# Fitting an antibody to the acidic face of a DUF6894 protein

The target, a DUF6894 domain-containing protein from an unclassified Mesorhizobium, presents a surface crowded with carboxylates, interrupted by an arginine and a patch of hydrophobic side chains. A binder has to cover that patch while compensating nearby charges for the water they lose.

Target sequence: MPRYFFDFHNDGEESTDDEGSEWESQQDAIDEAVRALVEITRELLPGTQQKELALRVFDDARGPVATATIRFEVTT

Starting antibody Fv: VH: EVQLQQSGAELVRPGALVKLSCKASGFTNNLYQIHWVKQRPEQGLEWIGWISMYSGKIIYDPRFRGKASITADTSSNTAYLQLSSLTSEDAAVYYCATRGLIGGRDAIYWGQGTTLTVSA VL: DIQMTQSPSSLFASLGGKVTITCKASQDISDYLAWFQHKPGKGPRLLIHYASSLQPGIPSRFSGSGSGRDYSFSISNLEPEDIATYYCLQFDDTWTFGGGTKLEIK

Co-folded model of the target and the binder:
């Protein structure tokens, strides 16, 4: 199966995925990025007023595939 | 290649306090949770709670609030389970387990278990 | 809270045979279910993740299926090393274990 890499972005801090994981298709990797991002977001809420989180998906050659992003803010 | 190393067996008196440890290795980032699980043969497996090694968020099963306290040292990839006011009901094997937050590395890995004996 | 009902609590089976274990959730758990093997003196071992995904290094004679509230786990071509206790685990946000199934082979 093709290998994909998921770099995590949290308000300017980035964690690079050097290991990667195998997915049957590009769409499966994108769907996983969305699922994982929702789970990570759930850990960070409530308790912050602004947040930008992203998972950046790359293929085997480190070519960009997609970026899943969640932005939220509380305005008063 | 994720491995969990738990602290050694404990023999303690009723009413005492104990702190168990679980060190994770093999993760390339801190995007994972450490869970604690109690096993008594007649009662099966009971989930105690988890701590995020990334956010520090802690969730407990309500049955263990006031009995269990979960903490971590994220710089050493180590989580701790503290049990207070020990009784014979607390004698069990305690497991730690990890759950990664990103798929492909979100498999559940388990420690070897720590036996806690409570004896007068 | 989610409750997990695992059946049966114990099994006797023959070498080379097949067994099936079930777990029923009190509500839809959307495939957030794992199956694992536990042998005395060892830590548990994950076999099936997300209801049906066989873990690396686990023989293909282990399988999982189901969706929603109803999940099944099977072992075909039983071997002596399969003597163990098997558990399901619902693992969304909080965890709930099934009661376990002790497998013995005659």
């Amino acid at each position: 199966m093709p290998r994909y890499f998921f770099d995590f972005h949290n308000d300017g801090e980035e964690s690079t995925d050097d290991e990667g994981s195998e997915w049957e298709s590009q769409q499966d990797a994108i769907d996983e990025a969305v699922r994982a991002l929702v789970e990570i977001t759930r850990e960070l809420l409530p308790g912050t007023q602004q947040k930008e989180l992203a998972l950046r998906v790359f293929d085997d050659a480190r070519g960009p595939v997609a970026t899943a992003t969640i932005r939220f803010e509380v305005t008063t | 290649e994720v491995q969990l190393q738990q602290s050694g067996a404990e023999l303690v008196r009723p009413g005492a306090l104990v702190k168990l440890s679980c060190k994770a290795s093999g993760f390339t980032n801190n995007l994972y949770q450490i869970h604690w699980v109690k096993q008594r043969p007649e009662q099966g497996l009971e989930w105690i709670g988890w701590i995020s090694m990334y956010s520090g968020k802690i969730i407990y099963d309500p049955r263990f609030r006031g009995k269990a306290s979960i903490t971590a040292d994220t710089s050493s990839n180590t989580a701790y389970l503290q049990l207070s006011s020990l009784t014979s009901e607390d004698a069990a094997v305690y497991y730690c387990a990890t759950r990664g937050l990103i798929g492909g590395r979100d498999a559940i890995y388990w420690g070897q278990g720590t036996t806690l004996t409570v004896s007068a | 809270d989610i409750q997990m009902t695992q059946s049966p609590s114990s099994l006797f089976a023959s070498l080379g045979g097949k067994v099936t274990i079930t777990c029923k959730a009190s509500q839809d758990i959307s495939d957030y279910l794992a199956w694992f093997q536990h042998k005395p003196g060892k830590g548990p071992r994950l076999l099936i993740h997300y209801a049906s995904s066989l873990q690396p290094g686990i023989p293909s004679r282990f399988s999982g299926s189901g969706s929603g509230r109803d999940y099944s786990f099977s072992i075909s071509n039983l071997e002596p090393e399969d003597i163990a206790t098997y558990y399901c685990l619902q693992f969304d946000d909080t965890w709930t274990f099934g009661g376990g199934t002790k497998l013995e082979i005659k």

The structures and the effects on binding described here all come from computation, not experiment. Antibody residues are marked VH or VL and numbered sequentially along each chain; unmarked residues are the target's. Each variant is made from, and compared with, the best design so far, called the reference.

## VH Ser55 to Asp, VH Gly103 to Tyr

The first variant has aspartate in place of VH Ser55, which hydrogen-bonds to Glu43 from CDR-H2. It also has tyrosine in place of VH Gly103, whose backbone bonds to Glu32 from CDR-H3.

Predicted affinity decreases sharply, and no reliable binding mode emerges. A carboxylate beside Glu43 would plausibly be repelled, but the two mutations cannot be judged separately here.

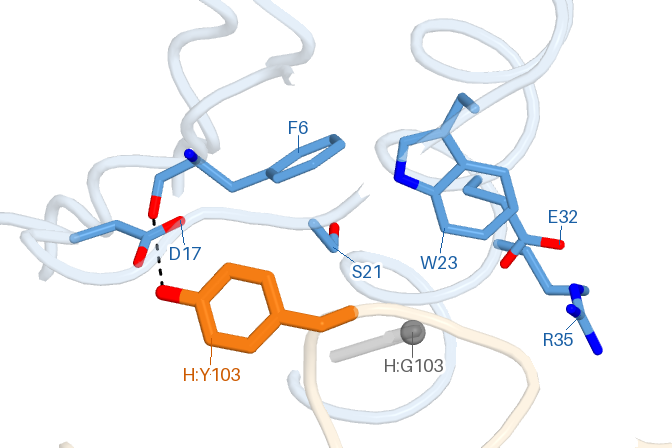
Tyrosine in place of VH Gly103 near Glu32 and Arg35, with the old side chain gray, the new one orange and target residues blue. The close-ups each come from a single predicted structure, whose polar contacts are dashed; a bond that most other predictions lack is treated as absent in the text.

## VH Leu31 to Gly, VH Arg105 to Phe

VH Leu31 in CDR-H1 rests against Phe8, and VH Arg105 in CDR-H3 forms a salt bridge with Asp17. This variant puts glycine in place of the leucine and phenylalanine in place of the arginine.

The result is a large decrease in predicted affinity. The glycine keeps no stable contact, and the phenylalanine only grazes Glu19. Losing either the hydrophobic cover or the charge pair could be responsible.

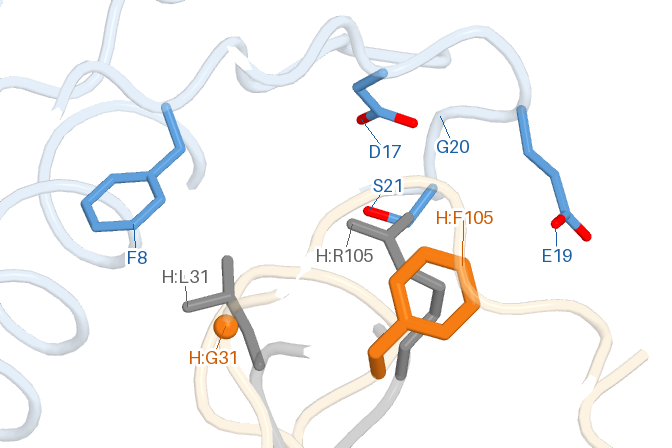
Glycine in place of VH Leu31 and phenylalanine in place of VH Arg105, with Phe8, Asp17 and Glu19.

## VH Ser52 to Arg, VH Tyr54 to Trp

In CDR-H2, arginine goes in place of VH Ser52, a hydrogen-bond partner of Glu43. Tryptophan goes in place of VH Tyr54, which lies against Phe8 and Leu44 and bonds to Asn10.

Predicted affinity increases, and this becomes the reference. VH Arg52 bridges Glu39 and Glu43, which sit one helical turn apart, within reach of a single guanidinium. VH Trp54 covers Phe8, Asn10, Ile40 and Leu44. The gain comes even though VH Ser55 loses Glu43 and VH Arg105 loses Asp17.

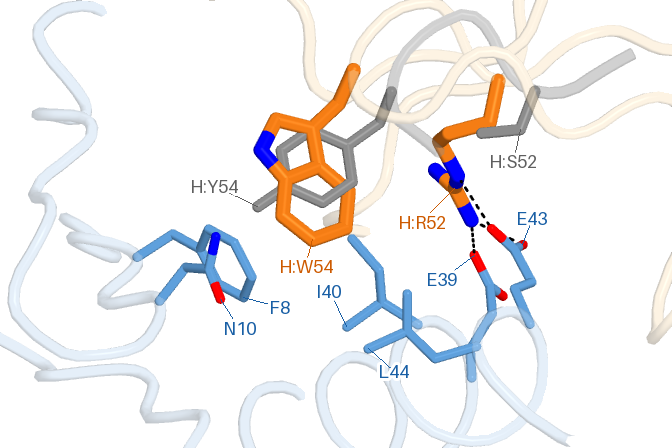
Arginine in place of VH Ser52 and tryptophan in place of VH Tyr54, with Phe8, Glu39, Glu43 and Leu44.

## VH Arg52 to Leu, VH Arg105 to Pro

Next comes leucine in place of VH Arg52, the partner of Glu39 and Glu43, with proline in place of VH Arg105, which now lacks a persistent contact.

Here predicted affinity decreases steeply. The leucine merely brushes Glu43, and the proline finds no steady partner. The missing salt bridges are the likeliest cause, although proline may also constrain CDR-H3.

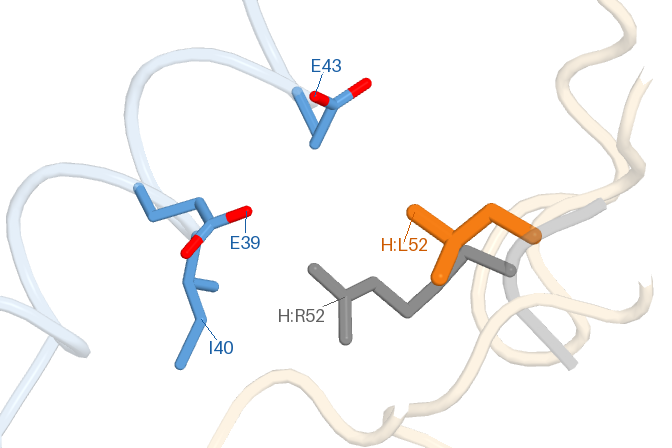
Leucine in place of VH Arg52, with Glu39, Ile40 and Glu43.

## VH Arg99 to Tyr, VL Tyr32 to Asp

VH Arg99 in CDR-H3 pairs with Glu39 while lying close to the like-charged Arg35. The variant has tyrosine in its place, plus aspartate in place of VL Tyr32, which leans on Arg35 from CDR-L1.

A large decrease in predicted affinity follows, with no dependable pose to inspect. Together the mutations remove a positive charge and add a negative one, probably a poor match for this acidic helix.

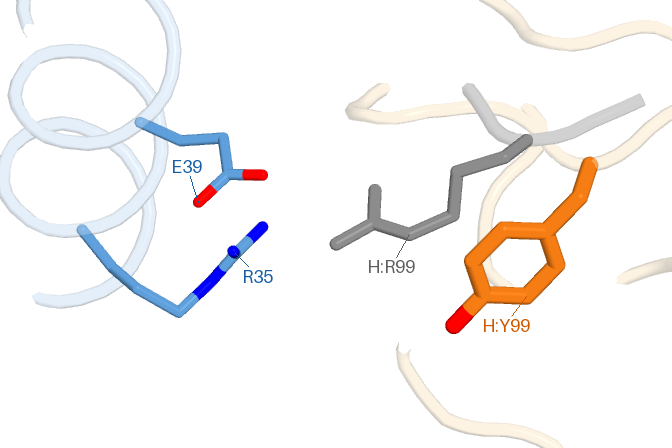
Tyrosine in place of VH Arg99, with Arg35 and Glu39.

## VH Arg52 to Tyr

The only mutation here is tyrosine in place of VH Arg52, which bridges Glu39 and Glu43.

Predicted affinity decreases greatly. The ring packs against Glu43 but offers neither glutamate a countercharge, and new salt bridges from VH Arg105 to Asp17 and Glu19 do not make up the loss. This position appears to reward charge rather than bulk.

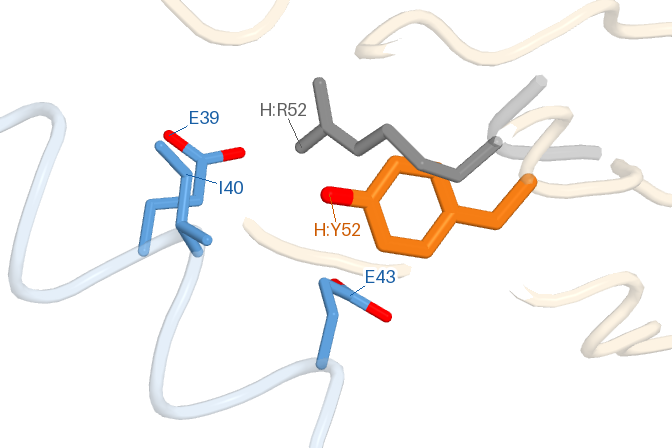
Tyrosine in place of VH Arg52, with Glu39, Ile40 and Glu43.

## VH Trp54 to Tyr

This variant restores tyrosine in place of VH Trp54, whose indole covers Phe8, Asn10, Ile40 and Leu44.

Predicted affinity increases, giving a new reference. The tyrosine keeps Phe8 and Leu44 and hydrogen-bonds to Asn10 and Glu13, while VH Ser55 regains Glu43. A ring tipped with a hydroxyl seems to suit this boundary between greasy and polar surface. Since VH Arg52 is now the only difference from the start, it accounts for the net gain so far.

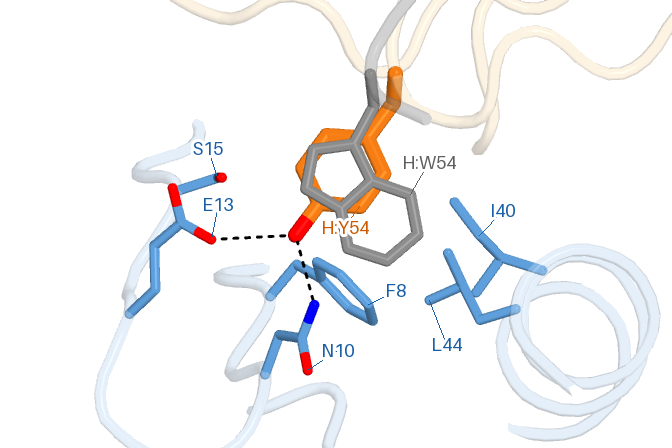
Tyrosine in place of VH Trp54, with Phe8, Asn10, Glu13 and Leu44.

## VH Ser55 to Asn

Asparagine goes in place of VH Ser55, which hydrogen-bonds to Glu43.

Predicted affinity is essentially unchanged, so the serine stays. The amide preserves the bond and also touches Leu44, suggesting that either small, neutral donor will serve.

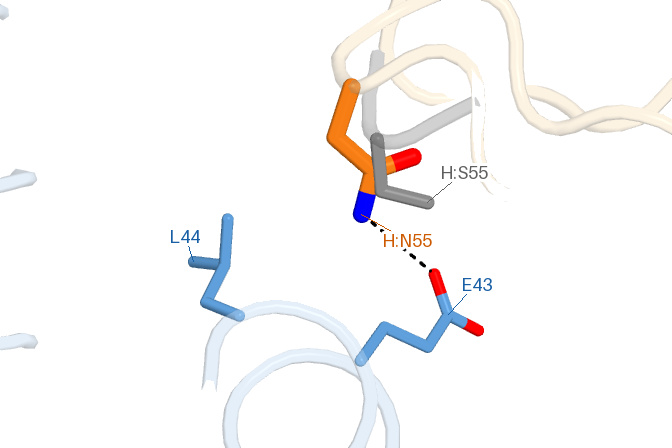
Asparagine in place of VH Ser55, with Glu43 and Leu44.

## VH Ser55 to Ile, VH Gly103 to Ser

Here isoleucine stands in place of VH Ser55, the donor to Glu43, and serine in place of VH Gly103, whose backbone bonds to Glu32.

The pair decreases predicted affinity. VH Ser103 keeps the backbone bond and adds a hydrogen bond to Arg35. VH Ile55 reaches Ile40 and Leu44 but cannot bond to Glu43, and VH Tyr54 loses Leu44. The isoleucine may be crowding its neighbor, though neither mutation is tested alone.

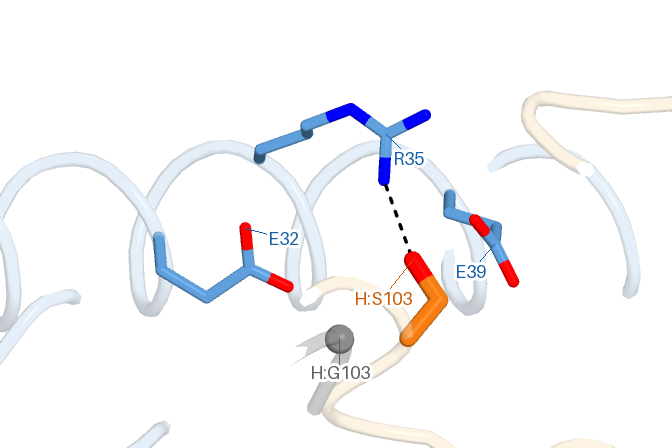
Serine in place of VH Gly103, with Glu32, Arg35 and Glu39.

## VH Thr28 to His

In CDR-H1, histidine goes in place of VH Thr28, which sits against Asp18 in a target loop.

Predicted affinity holds about level, and the reference stands. The histidine bonds to Asp18 and packs against Glu19, but VH Ile102 loses Trp23 and VL Tyr32 loses a bond to Arg35. The gains and losses may cancel.

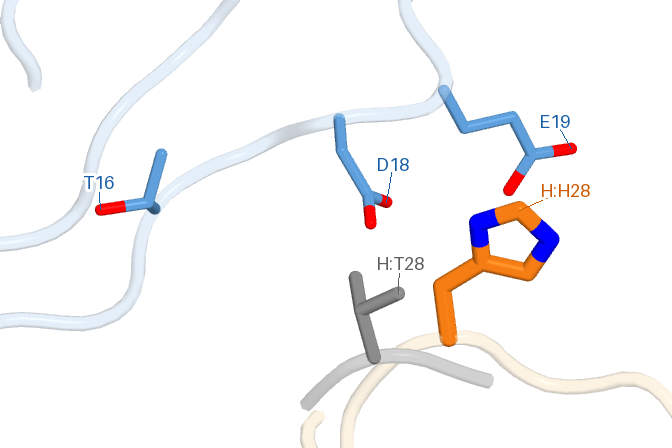
Histidine in place of VH Thr28, with Thr16, Asp18 and Glu19.

## VL Tyr32 to Asn

VL Tyr32 now hydrogen-bonds to Glu32 and Arg35 and packs along the latter. The variant has asparagine in its place.

There is no appreciable change in predicted affinity, and the tyrosine is retained. The asparagine makes no lasting contact, so the tyrosine's interactions probably contribute little overall.

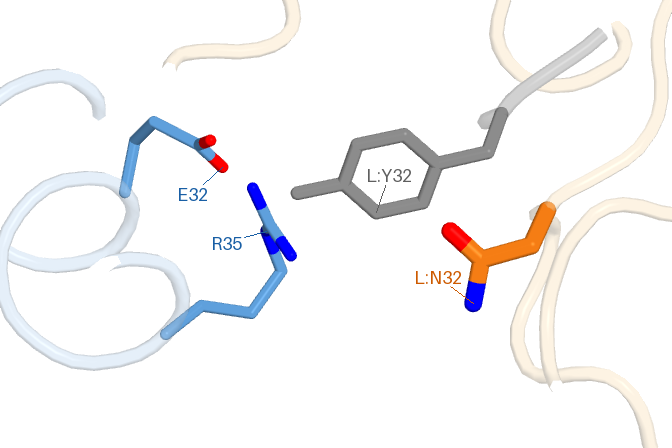
Asparagine in place of VL Tyr32, with Glu32 and Arg35.

## VH Arg99 to Ser

Serine goes in place of VH Arg99, which pairs with Glu39 close to Arg35.

Predicted affinity decreases sharply. The serine has no stable partner, and the disturbance spreads: VH Tyr54 leaves Phe8 and VH Asn29 lets go of Thr16. The salt bridge seems to be worth more than any repulsion from Arg35 costs.

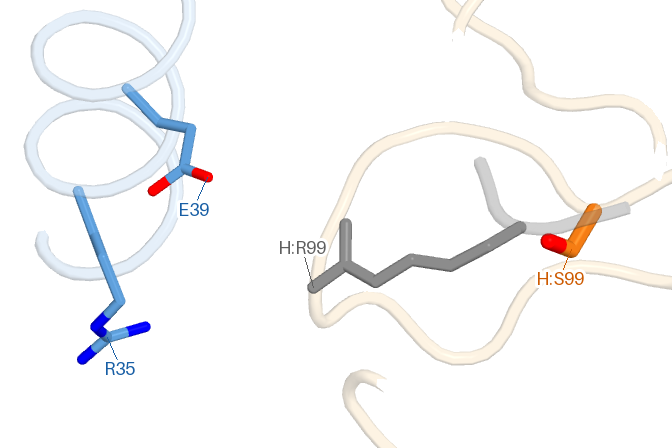
Serine in place of VH Arg99, with Arg35 and Glu39.

## VH Arg99 to Trp, VL Tyr50 to Met

This variant combines tryptophan in place of VH Arg99, the partner of Glu39, with methionine in place of VL Tyr50, which touches Trp23 from CDR-L2.

The decrease in predicted affinity is large, and the pose is too uncertain to assign contacts. Loss of the arginine's charge could be enough, leaving the methionine's effect unknown.

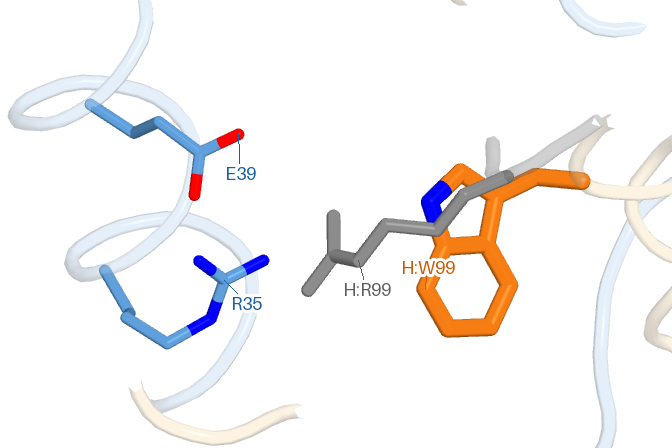
Tryptophan in place of VH Arg99 near Arg35 and Glu39, with the variant superposed on the reference pose.

## VH Thr28 to Gly, VH Asn29 to Leu

Glycine goes in place of VH Thr28, which rests on Asp18, and leucine in place of VH Asn29, which hydrogen-bonds to the backbone of Thr16.

Predicted affinity decreases heavily, and the antibody shifts on the target. The glycine backbone bonds to Ser15 and the leucine meets Phe8 and Leu55, while VH Leu31 loses Phe8 and VH Arg52 loses Glu39. The new hydrophobic contacts apparently come at the expense of the established fit.

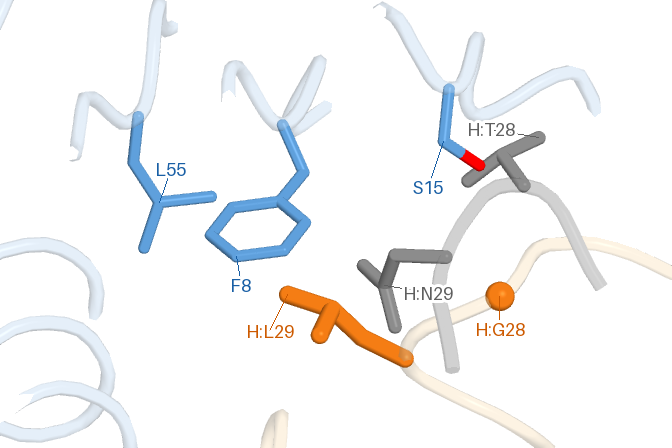
Glycine in place of VH Thr28 and leucine in place of VH Asn29 near Phe8, Ser15 and Leu55, with the reference superposed on the variant's pose.

## VH Asn29 to Gly

The sole mutation is glycine in place of VH Asn29, whose side chain holds the backbone of Thr16.

Again predicted affinity decreases greatly. The antibody adopts a different pose, with the glycine only skimming Phe8 and Ser15. Both variants lacking this asparagine move, which suggests that it helps keep CDR-H1 in register.

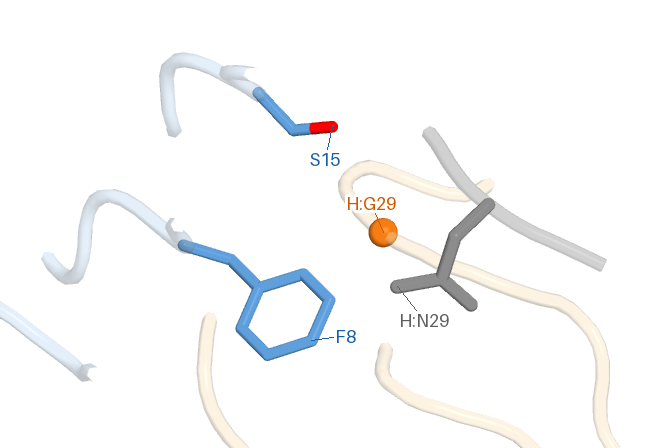
Glycine in place of VH Asn29 near Phe8 and Ser15, with the reference superposed on the variant's pose.

## VH Thr28 to Ser, VH Gly103 to Tyr

Serine goes in place of VH Thr28, which contacts Asp18, and tyrosine in place of VH Gly103, whose backbone bonds to Glu32.

Predicted affinity increases, and both mutations enter the reference. VH Ser28 bonds to the backbone of Thr16 and Asp18 and also to Glu19, perhaps fitting closer without threonine's methyl group. VH Tyr103 keeps the Glu32 bond, lies along Arg35 and bonds to Glu39. Either or both could supply the gain. The tyrosine's acceptability here points to VH Asp55 as the first variant's problem, although the backgrounds differ.

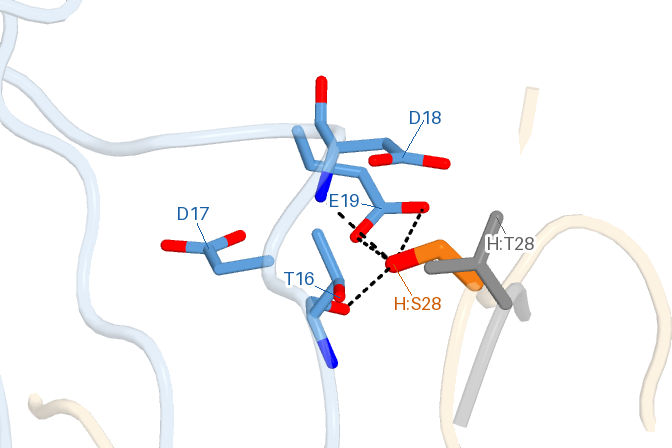
Serine in place of VH Thr28, with Thr16, Asp17, Asp18 and Glu19.

## VH Arg99 to Gly, VL Tyr32 to His

This variant has glycine in place of VH Arg99, still paired with Glu39, and histidine in place of VL Tyr32, which lies against Arg35.

Predicted affinity decreases, so neither mutation is kept. The histidine maintains the Arg35 contact, but the glycine holds nothing and VH Tyr103 slips off Arg35. As elsewhere at VH position 99, the lost salt bridge is the probable cause.

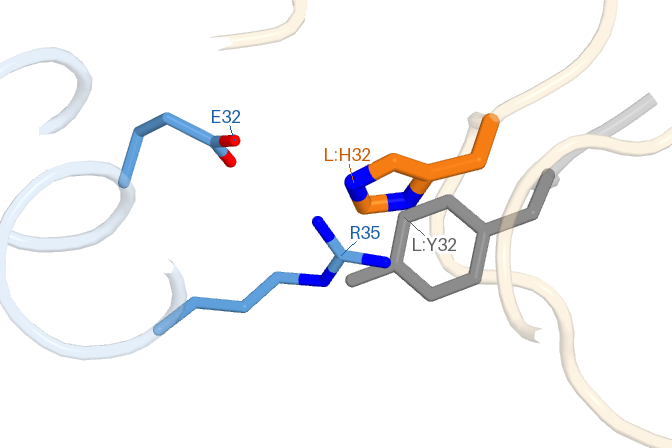
Histidine in place of VL Tyr32, with Glu32 and Arg35.

## What the target asks of a binder

The best design carries serine in place of VH Thr28, arginine in place of VH Ser52 and tyrosine in place of VH Gly103. Its predicted affinity is far above that of the start, and its interface is modelled with confidence.

Final sequence: VH: EVQLQQSGAELVRPGALVKLSCKASGFSNNLYQIHWVKQRPEQGLEWIGWIRMYSGKIIYDPRFRGKASITADTSSNTAYLQLSSLTSEDAAVYYCATRGLIYGRDAIYWGQGTTLTVSA VL: DIQMTQSPSSLFASLGGKVTITCKASQDISDYLAWFQHKPGKGPRLLIHYASSLQPGIPSRFSGSGSGRDYSFSISNLEPEDIATYYCLQFDDTWTFGGGTKLEIK

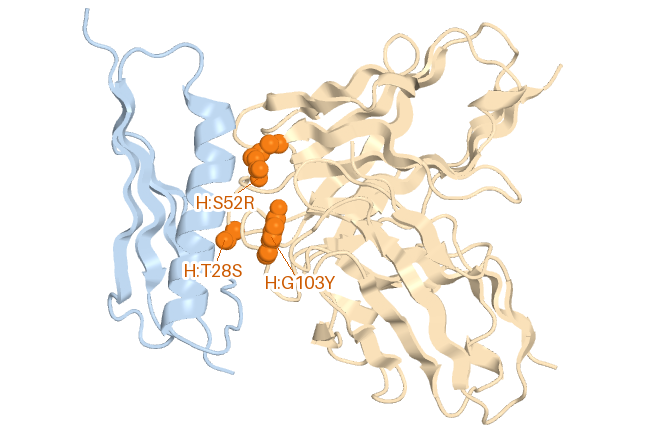
The final complex, with the target pale blue, the antibody pale orange and the side chains that differ from the start as orange spheres.

Above all, the predictions favor positive charge facing Glu39 and Glu43, supplied by VH Arg52 and VH Arg99. Every variant that removes either arginine decreases predicted affinity, even when a large ring takes its place.

Over the hydrophobic patch, tyrosine is preferred to tryptophan at VH position 54, where it covers Phe8 and Leu44 while bonding to Asn10 and Glu13. VH Leu31, Leu101 and Ile102 complete the modelled packing, though none is tested alone. At the polar margins, the predictions favor asparagine at VH 29 for the target's backbone and a small neutral donor at VH 55. Serine at VH 28 and tyrosine at VH 103 are supported as a pair, while VL 32 appears comparatively forgiving.

The things to avoid are stripping the paired arginines, removing the VH Asn29 side chain and, more tentatively, placing an acidic or purely hydrophobic residue beside Glu43.